Substitutions in a minibinder against a fungal thioesterase domain

The target was a thioesterase domain-containing protein from the fungal order Mycosphaerellales, and the sequence used may represent a single domain of it. The site considered here was a stretch of β-sheet, together with a nearby helix and loops, that presented a mixture of aliphatic, small polar and charged side chains.

The target sequence was: MIPPGESFLEKYRAVITKPDFEKASPEDRIKSMLAIKAPHDQRLFSQFGEEDVKLISFTKLSDSTCSAVFKFKVEKFYCNLSGNLHGGAQALFYDMLTSFAMQGIGASGFWINGGVSRTLDVTYLRPAPEGTEVLCEVEVMSTGKTLSFHRGIMRRADTGAIISVGKHDKAAVMIKPGYDKPSKL

The starting design, a minibinder of 66 residues, was: YELVLDPSQRALWLKKDGKVVAYAVLFAETRSHAPRQEGDKLYVAQKDANGKKLAEAVFNLADVNS

Computed backbone of the complex, before any changes:
């Protein structure tokens, strides 16, 4: 059981409801999301944050499109049995980093629950051994009321060589007034 | 710090001491850039052939040196 006030979602809502959140710079909004600490919430999204990646650059293209570059080191935890960045971990980073980048284009209330994935597609081109510094560019290509489209590229920081490319399409989670029925697992 | 336009990789590279430390997407129309720094944030405008601002990248210099 997660103690009251200790869930990721409660901490997230505390961040986005601050008076100045939607007036904060896009890069500061993304960094605020990465900085959320929810140690008592053992779910995957609740444990991923600034200990795993750093936001390096941000470019706002329009009210609904942007590009962000994140940096991370290939830690042993994320490696496959051959000692390279696991293909599933790359998909995880694309999923999470494209979602964090969306905070850079929205005011408060933008896709409040971050949406859900419809597609996540990764093409693997080169291995990245443990210890490799990786630059992961993610692009929010289109954001509508119900659908958003994302693209990503991971590169070795030292050489610029492409490790993989990703595509991630999301659907917004509808927020209804009143009580919603629990989703079935 | 040095900013390098690389159309072949569609990258605006940020280098420190000759090494790439970050990048931002480079637009095909970009012909020049205009940097300005405010504290730890480096703002880099990309401009077309007529000097029109296409976009502005923000680098967080405190974070680029991992």
């Amino acid at each position: 059981m997660i103690p009251p006030g200790e869930s990721f979602l409660e901490k997230y809502r505390a961040v986005i409801t601050k008076p100045d959140f939607e007036k904060a710079s896009p890069e500061d909004r993304i960094k605020s999301m990465l900085a959320i600490k929810a140690p008592h919430d053992q779910r995957l999204f609740s444990q991923f944050g600034e200990e795993d990646v750093k936001l390096i650059s941000f470019t706002k293209l329009s009210d609904s499109t942007c590009s962000a570059v994140f940096k991370f080191k290939v830690e042993k935890f994320y490696c496959n049995l051959s000692g390279n960045l696991h293909g599933g971990a790359q998909a995880l980073f694309y999923d999470m980093l494209t979602s964090f980048a969306m905070q850079g284009i929205g005011a408060s209330g933008f896709w409040i629950n971050g949406g859900v994935s419809r597609t996540l597609d990764v093409t693997y081109l080169r291995p990245a051994p443990e210890g490799t510094e990786v630059l992961c560019e993610v692009e929010v290509m289109s954001t509508g009321k119900t659908l958003s489209f994302h693209r990503g590229i991971m590169r070795r920081a030292d050489t610029g060589a492409i490790i993989s490319v990703g595509k991630h399409d999301k659907a917004a989670v509808m927020i209804k007034p009143g009580y919603d029925k629990p989703s079935k697992l | 710090y040095e900013l390098v336009l690389d159309p072949s990789q569609r990258a605006l590279w940020l280098k420190k001491d000759g090494k790439v430390v970050a990048y931002a997407v480079l637009f095909a129309e970009t012909r020049s850039h205009a940097p300005r720094q405010e504290g730890d944030k480096l703002y880099v405008a990309q401009k077309d052939a007529n000097g029109k601002k296409l976009a502005e990248a923000v680098f967080n210099l405190a974070d680029v040196n991992s």

All complexes of target and binder were modeled, so the structures and the outcomes drawn from them are predictions rather than measurements. Each mutant carried one substitution in the parent sequence, meaning the best design up to that point, and was compared with it. The starting design had no reliable placement on the target.

The substitution V58I, in the sixth strand of the binder, ranked worse than the parent sequence. Isoleucine kept the β-branching that suits a strand and added a methylene group. Neither version could be placed on the target with confidence, so there were no contacts to account for the decline, and valine stayed.

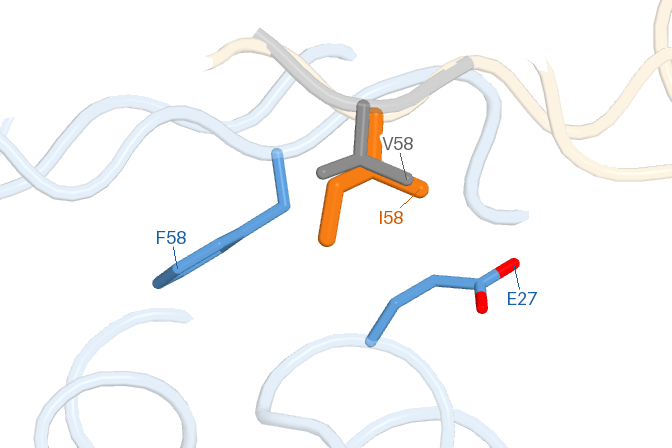
Binder substitution V58I is shown with the old side chain in gray, the new one in orange, and target residues E27 and F58 in blue. Each close-up shows one of several predicted models, with close polar atoms joined by dashes; the text follows the consensus of the predictions, so the two can differ.

In a binder loop, Q9R scored below the parent sequence and was set aside. It exchanged a neutral amide for a longer, positively charged side chain. Arginine can form salt bridges that glutamine cannot, but the binding mode remained uncertain and no partner could be assigned to either residue.

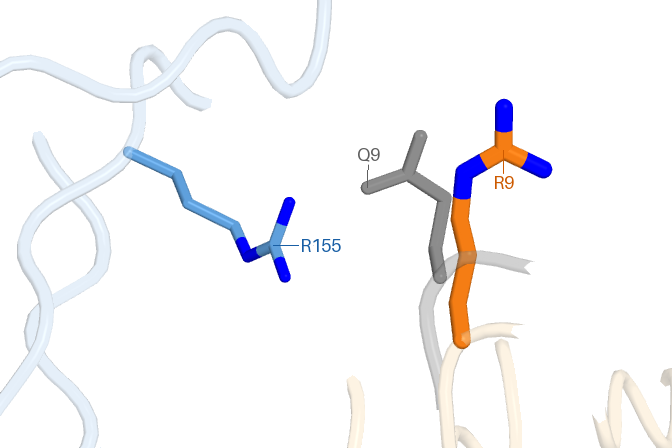
Binder substitution Q9R is shown with target residue R155.

The K41N mutant, altered in the fifth strand, also ranked worse. Asparagine removed the positive charge and much of the reach of lysine, and it is generally less comfortable in a β-strand. Any of these differences might have mattered, but without a dependable complex they could not be told apart. Lysine was retained.

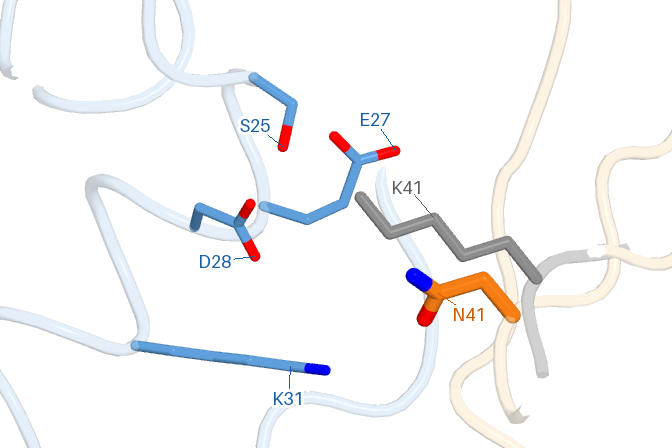
Binder substitution K41N is shown with target residues S25, E27, D28 and K31.

With V4E, in the first strand, the ranking was essentially unchanged. Replacing a small hydrophobic residue with an acid was a considerable chemical change, yet the binder was no more convincingly docked than before. The starting design remained the parent sequence.

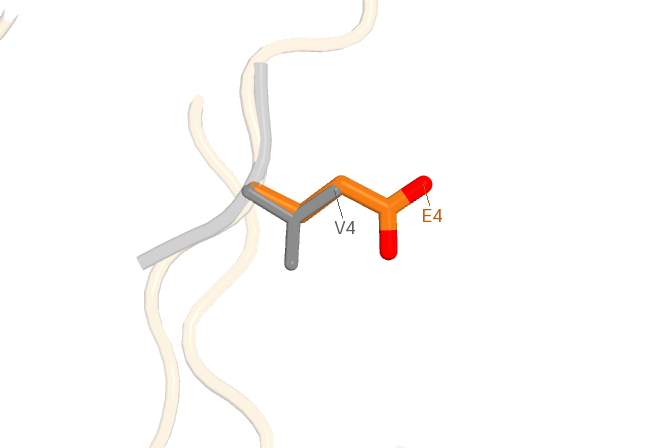
Binder substitution V4E is shown, with no target residue near enough to be drawn.

Back in the fifth strand, K41Y scored below the parent sequence and was dropped. Tyrosine is large and well suited to strands, so shortness or poor strand propensity could not explain both results at this position. What it shared with asparagine was the loss of positive charge. That suggested a role for the charge, though only tentatively, since the placement was still unresolved.

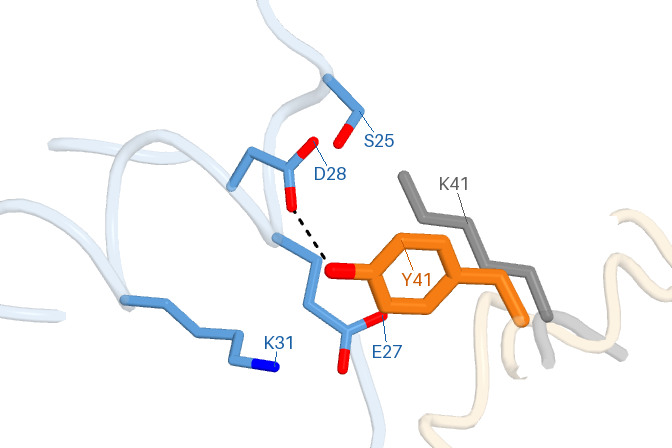
Binder substitution K41Y is shown with target residues S25, E27, D28 and K31.

The third-strand substitution Y23I ranked worse than the parent sequence. An aromatic ring with a hydrogen-bonding hydroxyl gave way to a shorter, purely aliphatic side chain. The models were too uncertain to show what either residue did at an interface, and tyrosine was kept.

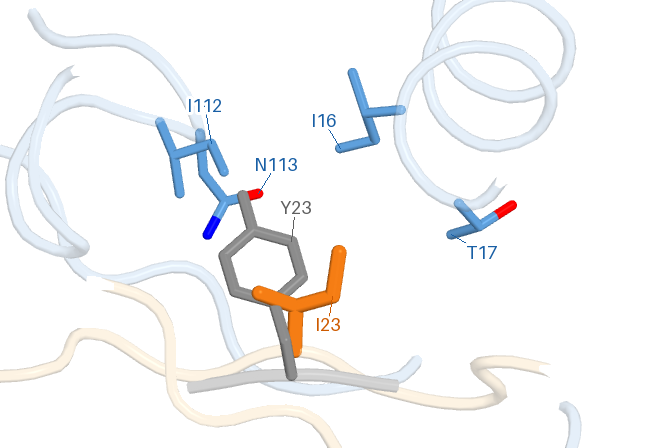
Binder substitution Y23I is shown with the old binder superimposed on the new pose, alongside target residues I16, T17, I112 and N113.

A57I, in the sixth strand, was expected to reduce affinity. It put a bulkier, branched group in place of a methyl, but the added hydrophobic surface did not produce a well-defined complex. No contact explained the result, and the substitution was not carried forward.

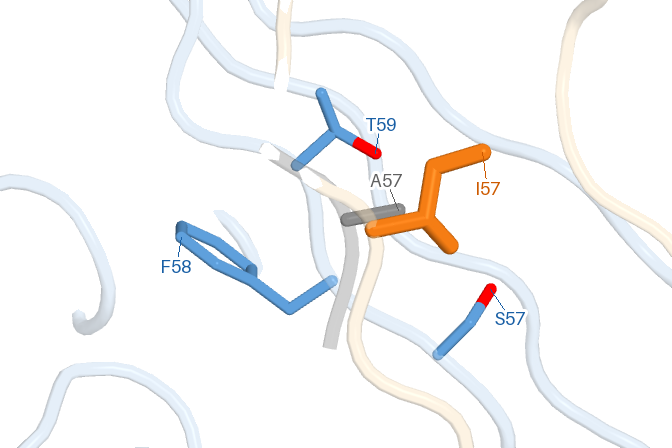
Binder substitution A57I is shown with target residues S57, F58 and T59.

F27H, in the loop following the third strand, ranked far better than the parent sequence. The binder now took up a credible position on the target, in which its H27 only grazed target L61. So slight a contact did not explain so large a gain. Histidine kept a flat aromatic ring while being smaller and more polar than phenylalanine, and it may have acted through the conformation of the loop. This mutant became the parent sequence.

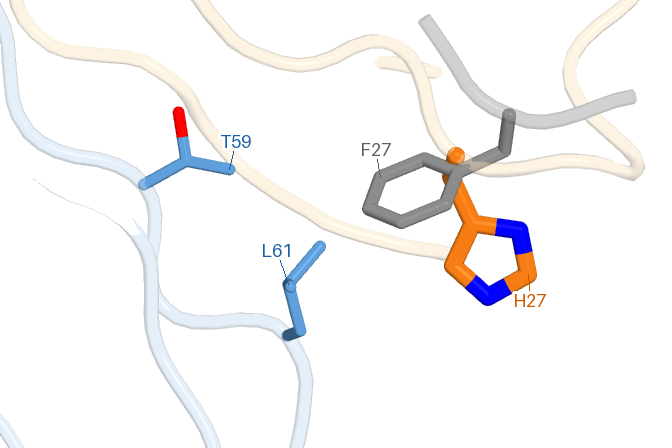
Binder substitution F27H is shown with target residues T59 and L61.

At the same position, H27N scored far below the new parent sequence. The glancing contact with target L61 disappeared along with any reliable placement of the binder. Asparagine can mimic some of the hydrogen bonding of histidine, so polarity alone seemed insufficient, just as the ring of phenylalanine had been. Perhaps the position needed a ring that was also polar. Histidine was retained.

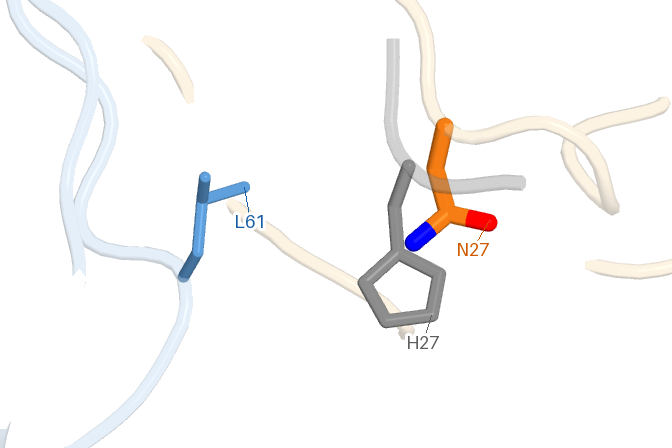
Binder substitution H27N is shown with target residue L61.

D63A, in the helix near the binder's C-terminus, was expected to enhance affinity. The aspartate had formed a salt bridge with target K31 and rested against target K54, and alanine kept only the K54 contact. Elsewhere, binder H27 settled more closely against target L61, while binder K41 lost a hydrogen bond to target S25. Surface salt bridges often contribute little once the cost of shedding water is paid, and a compact, helix-favoring residue may simply have fitted better. D63A joined F27H in the parent sequence.

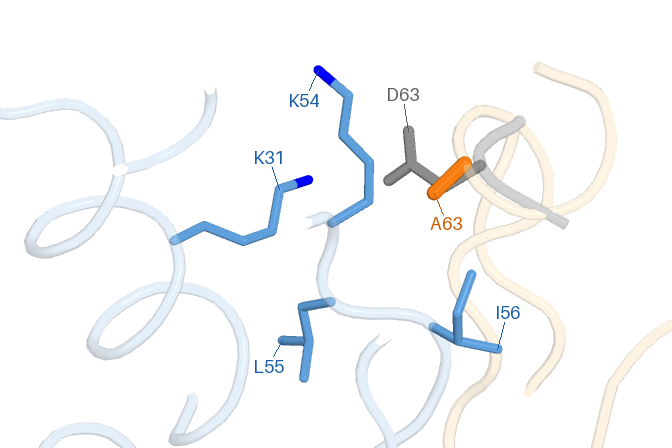
Binder substitution D63A is shown with target residues K31, K54, L55 and I56.

Y23I, repeated in this background, ranked far worse, and this time the contacts could be read. The tyrosine had lain against target V69, L135, E137 and R155 and formed a hydrogen bond with E137. Isoleucine preserved the backbone hydrogen bond to target S57 and the hydrophobic contacts with V69 and L135, but it no longer reached E137 or R155. Packing also shifted nearby: binder V25 gained target T59 and L61 and binder N60 gained target I56, whereas binder H27 lost target L61 and binder V58 lost target F58. The position appeared to need the length and polar tip of tyrosine, which stayed.

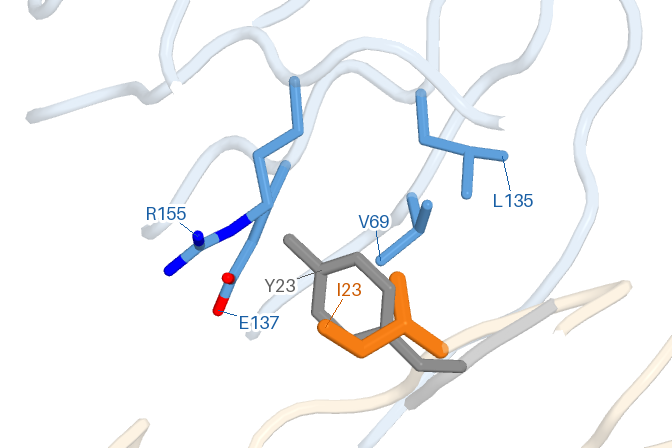
Binder substitution Y23I is shown with target residues V69, L135, E137 and R155.

The A57F mutant scored far below the parent sequence and was discarded. The alanine methyl had sat against target T59, and with phenylalanine in its place the model no longer settled on a binding mode. The simplest inference was that there was no room for a ring. The earlier decline with isoleucine was consistent with a size limit, although it came from a design with no defined pose.

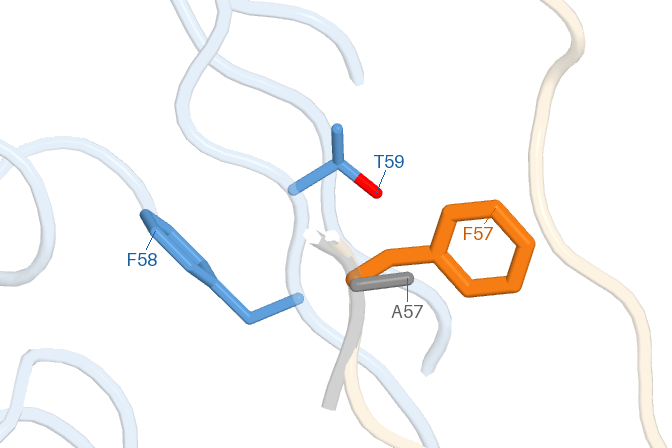
Binder substitution A57F is shown with target residues F58 and T59.

V25L, in the third strand, ranked about level with the parent sequence. Valine had contacted target S67 and E137, whereas the longer leucine contacted S67 and E139. The packing of binder H27 against target L61 and of binder V58 against target F58 was lost without an evident net penalty. The position seemed to accept either aliphatic residue, and with nothing gained, valine remained.

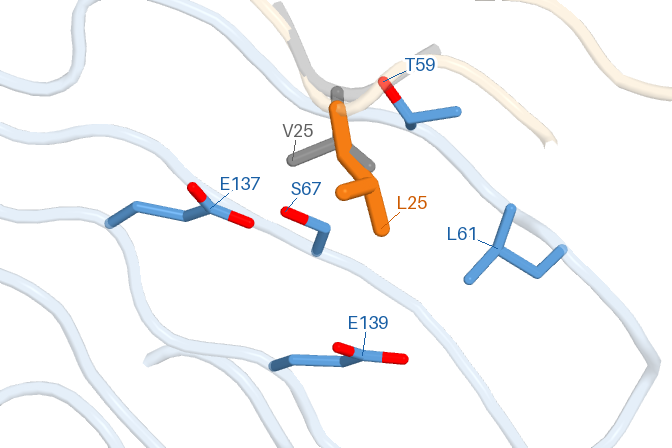
Binder substitution V25L is shown with target residues T59, L61, S67, E137 and E139.

One residue earlier in that strand, A24S was expected to reduce affinity sharply. Alanine had made only marginal contact with target S57, T59 and V69. Serine formed a hydrogen bond to T59, but binder A57 lost its packing against that same threonine. A hydroxyl in a close-fitting space must give up its water, and the new bond may not have repaid either that cost or the disturbance next to it. Alanine was kept.

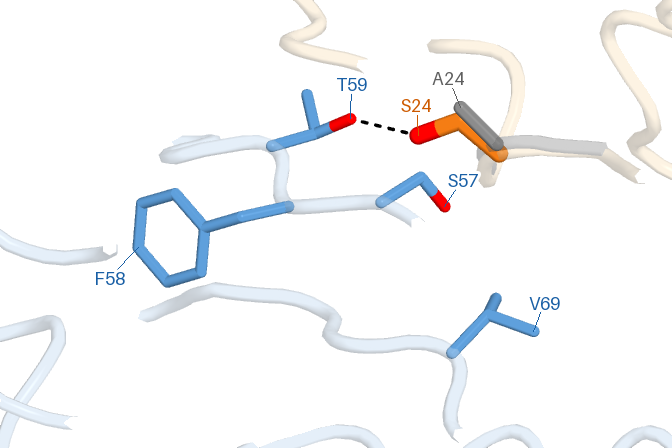
Binder substitution A24S is shown with target residues S57, F58, T59 and V69.

In the binder helix, A63L ranked far worse than the parent sequence and was not adopted. Leucine still lay against target K54, but binder N60 lost its hydrogen bond to the backbone of target L55, and binder H27 drew away from target L61. Leucine is a good helix former and uncharged, so neither property was enough to account for the advantage of alanine. Since alanine outranked both aspartate and leucine, small size was the more likely reason, perhaps because it let the adjoining strand sit close to the target.

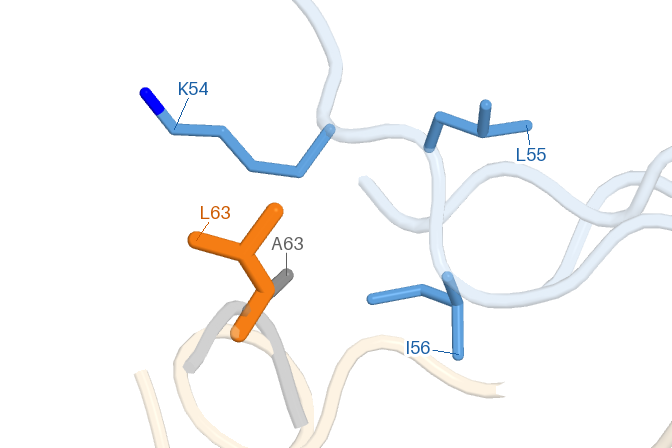
Binder substitution A63L is shown with target residues K54, L55 and I56.

F59I, in the sixth strand, left the predicted affinity much as it was. Both side chains leaned on target S57, so that contact did not appear to require an aromatic ring. The hydrogen bond from binder N60 to the target L55 backbone was lost here too, which argued that its loss alone had not caused the large drop with A63L. The parent sequence kept phenylalanine.

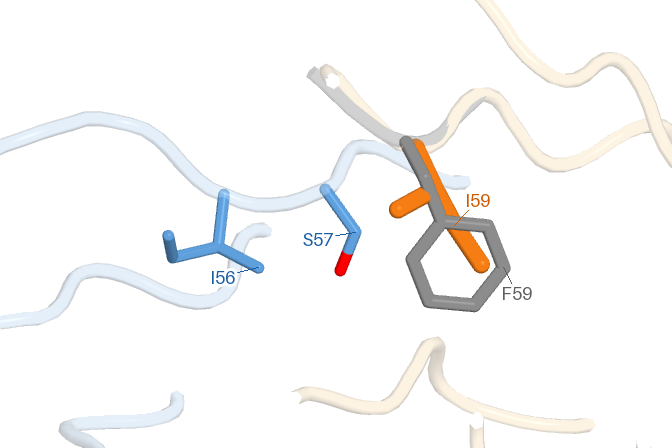
Binder substitution F59I is shown with target residues I56 and S57.

The E56D mutant, in the same strand, scored neither clearly above nor clearly below the parent sequence. Glutamate had only brushed target F58, T59 and K60, while the shorter aspartate allowed a main-chain hydrogen bond with the backbone of K60. The charge was conserved, and the added bond brought no apparent benefit, so glutamate stayed.

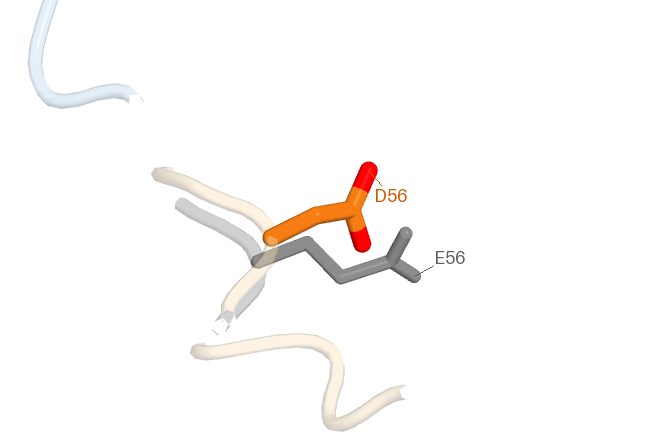
Binder substitution E56D is shown, with no target residue close enough to be drawn.

A22G, in the third strand, ranked better than the parent sequence and was kept. Alanine and glycine alike made only faint contact with target I56 and L135, so the differences lay elsewhere. Binder Q9 gained a backbone hydrogen bond to target R155, binder V25 came against target T59, and binder K41 recovered its hydrogen bond to target S25. Binder H27 and V58 gave up their packing against target L61 and F58, respectively. Glycine is usually unfavorable in a strand, but removing the methyl or freeing the backbone may have let the binder seat itself better.

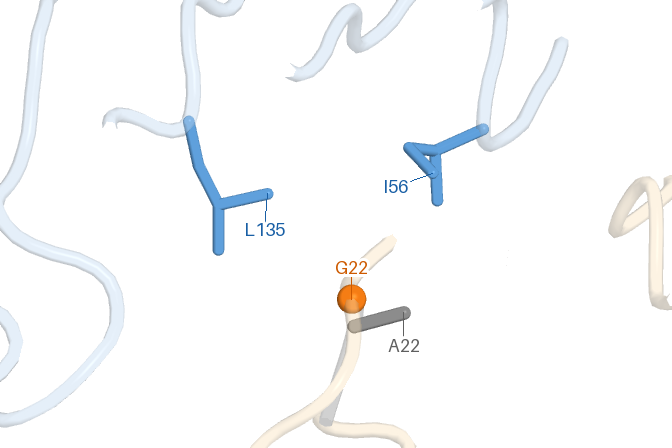
Binder substitution A22G is shown with target residues I56 and L135.

The best design overall thus carried A22G, F27H and D63A. It ranked far better than the starting design, and its interface was predicted with confidence.

Its sequence was: YELVLDPSQRALWLKKDGKVVGYAVLHAETRSHAPRQEGDKLYVAQKDANGKKLAEAVFNLAAVNS

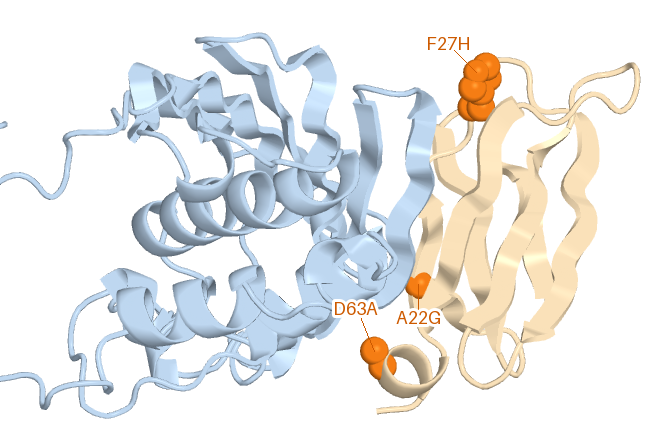
The whole final complex is shown with the target in pale blue, the binder in pale orange, and the side chains that differ from the start as orange spheres.

Taken together, the predictions favored a binder that paired a strand with the target sheet. Binder V58 and N60 made main-chain hydrogen bonds with target F58 and I56, respectively, and N60 also bonded to the backbone of target L55. Alongside them, binder F59 rested on target S57 and binder V64 on target I56. On the neighboring surface the models preferred tyrosine at binder position 23, where it covered target V69 and L135 and reached E137 and R155. An aliphatic residue suited position 25, where valine met target T59, L61, S67 and E137. Leucine at 25 and isoleucine at 59 were tolerated without gain.

Polar residues completed the modeled interface. Binder K41 formed salt bridges with target E27 and D28 and a hydrogen bond with S25, consistent with a preference for positive charge there. Binder Q9 bonded to target R155, where a neutral amide plausibly suited better than another arginine. Binder R10 paired with target E139, although it lay close to the like charge of target R151 and was never varied.

The improvements themselves came from outside these main contacts, with the predictions favoring histidine at binder position 27, glycine at 22 and alanine at 63. They argued against bulk at 57 or 63, a serine hydroxyl at 24, and the loss of Y23 or K41. On this surface they tended to reward small side chains around the principal contacts, and an extra hydrogen bond or salt bridge was no assurance of higher predicted affinity.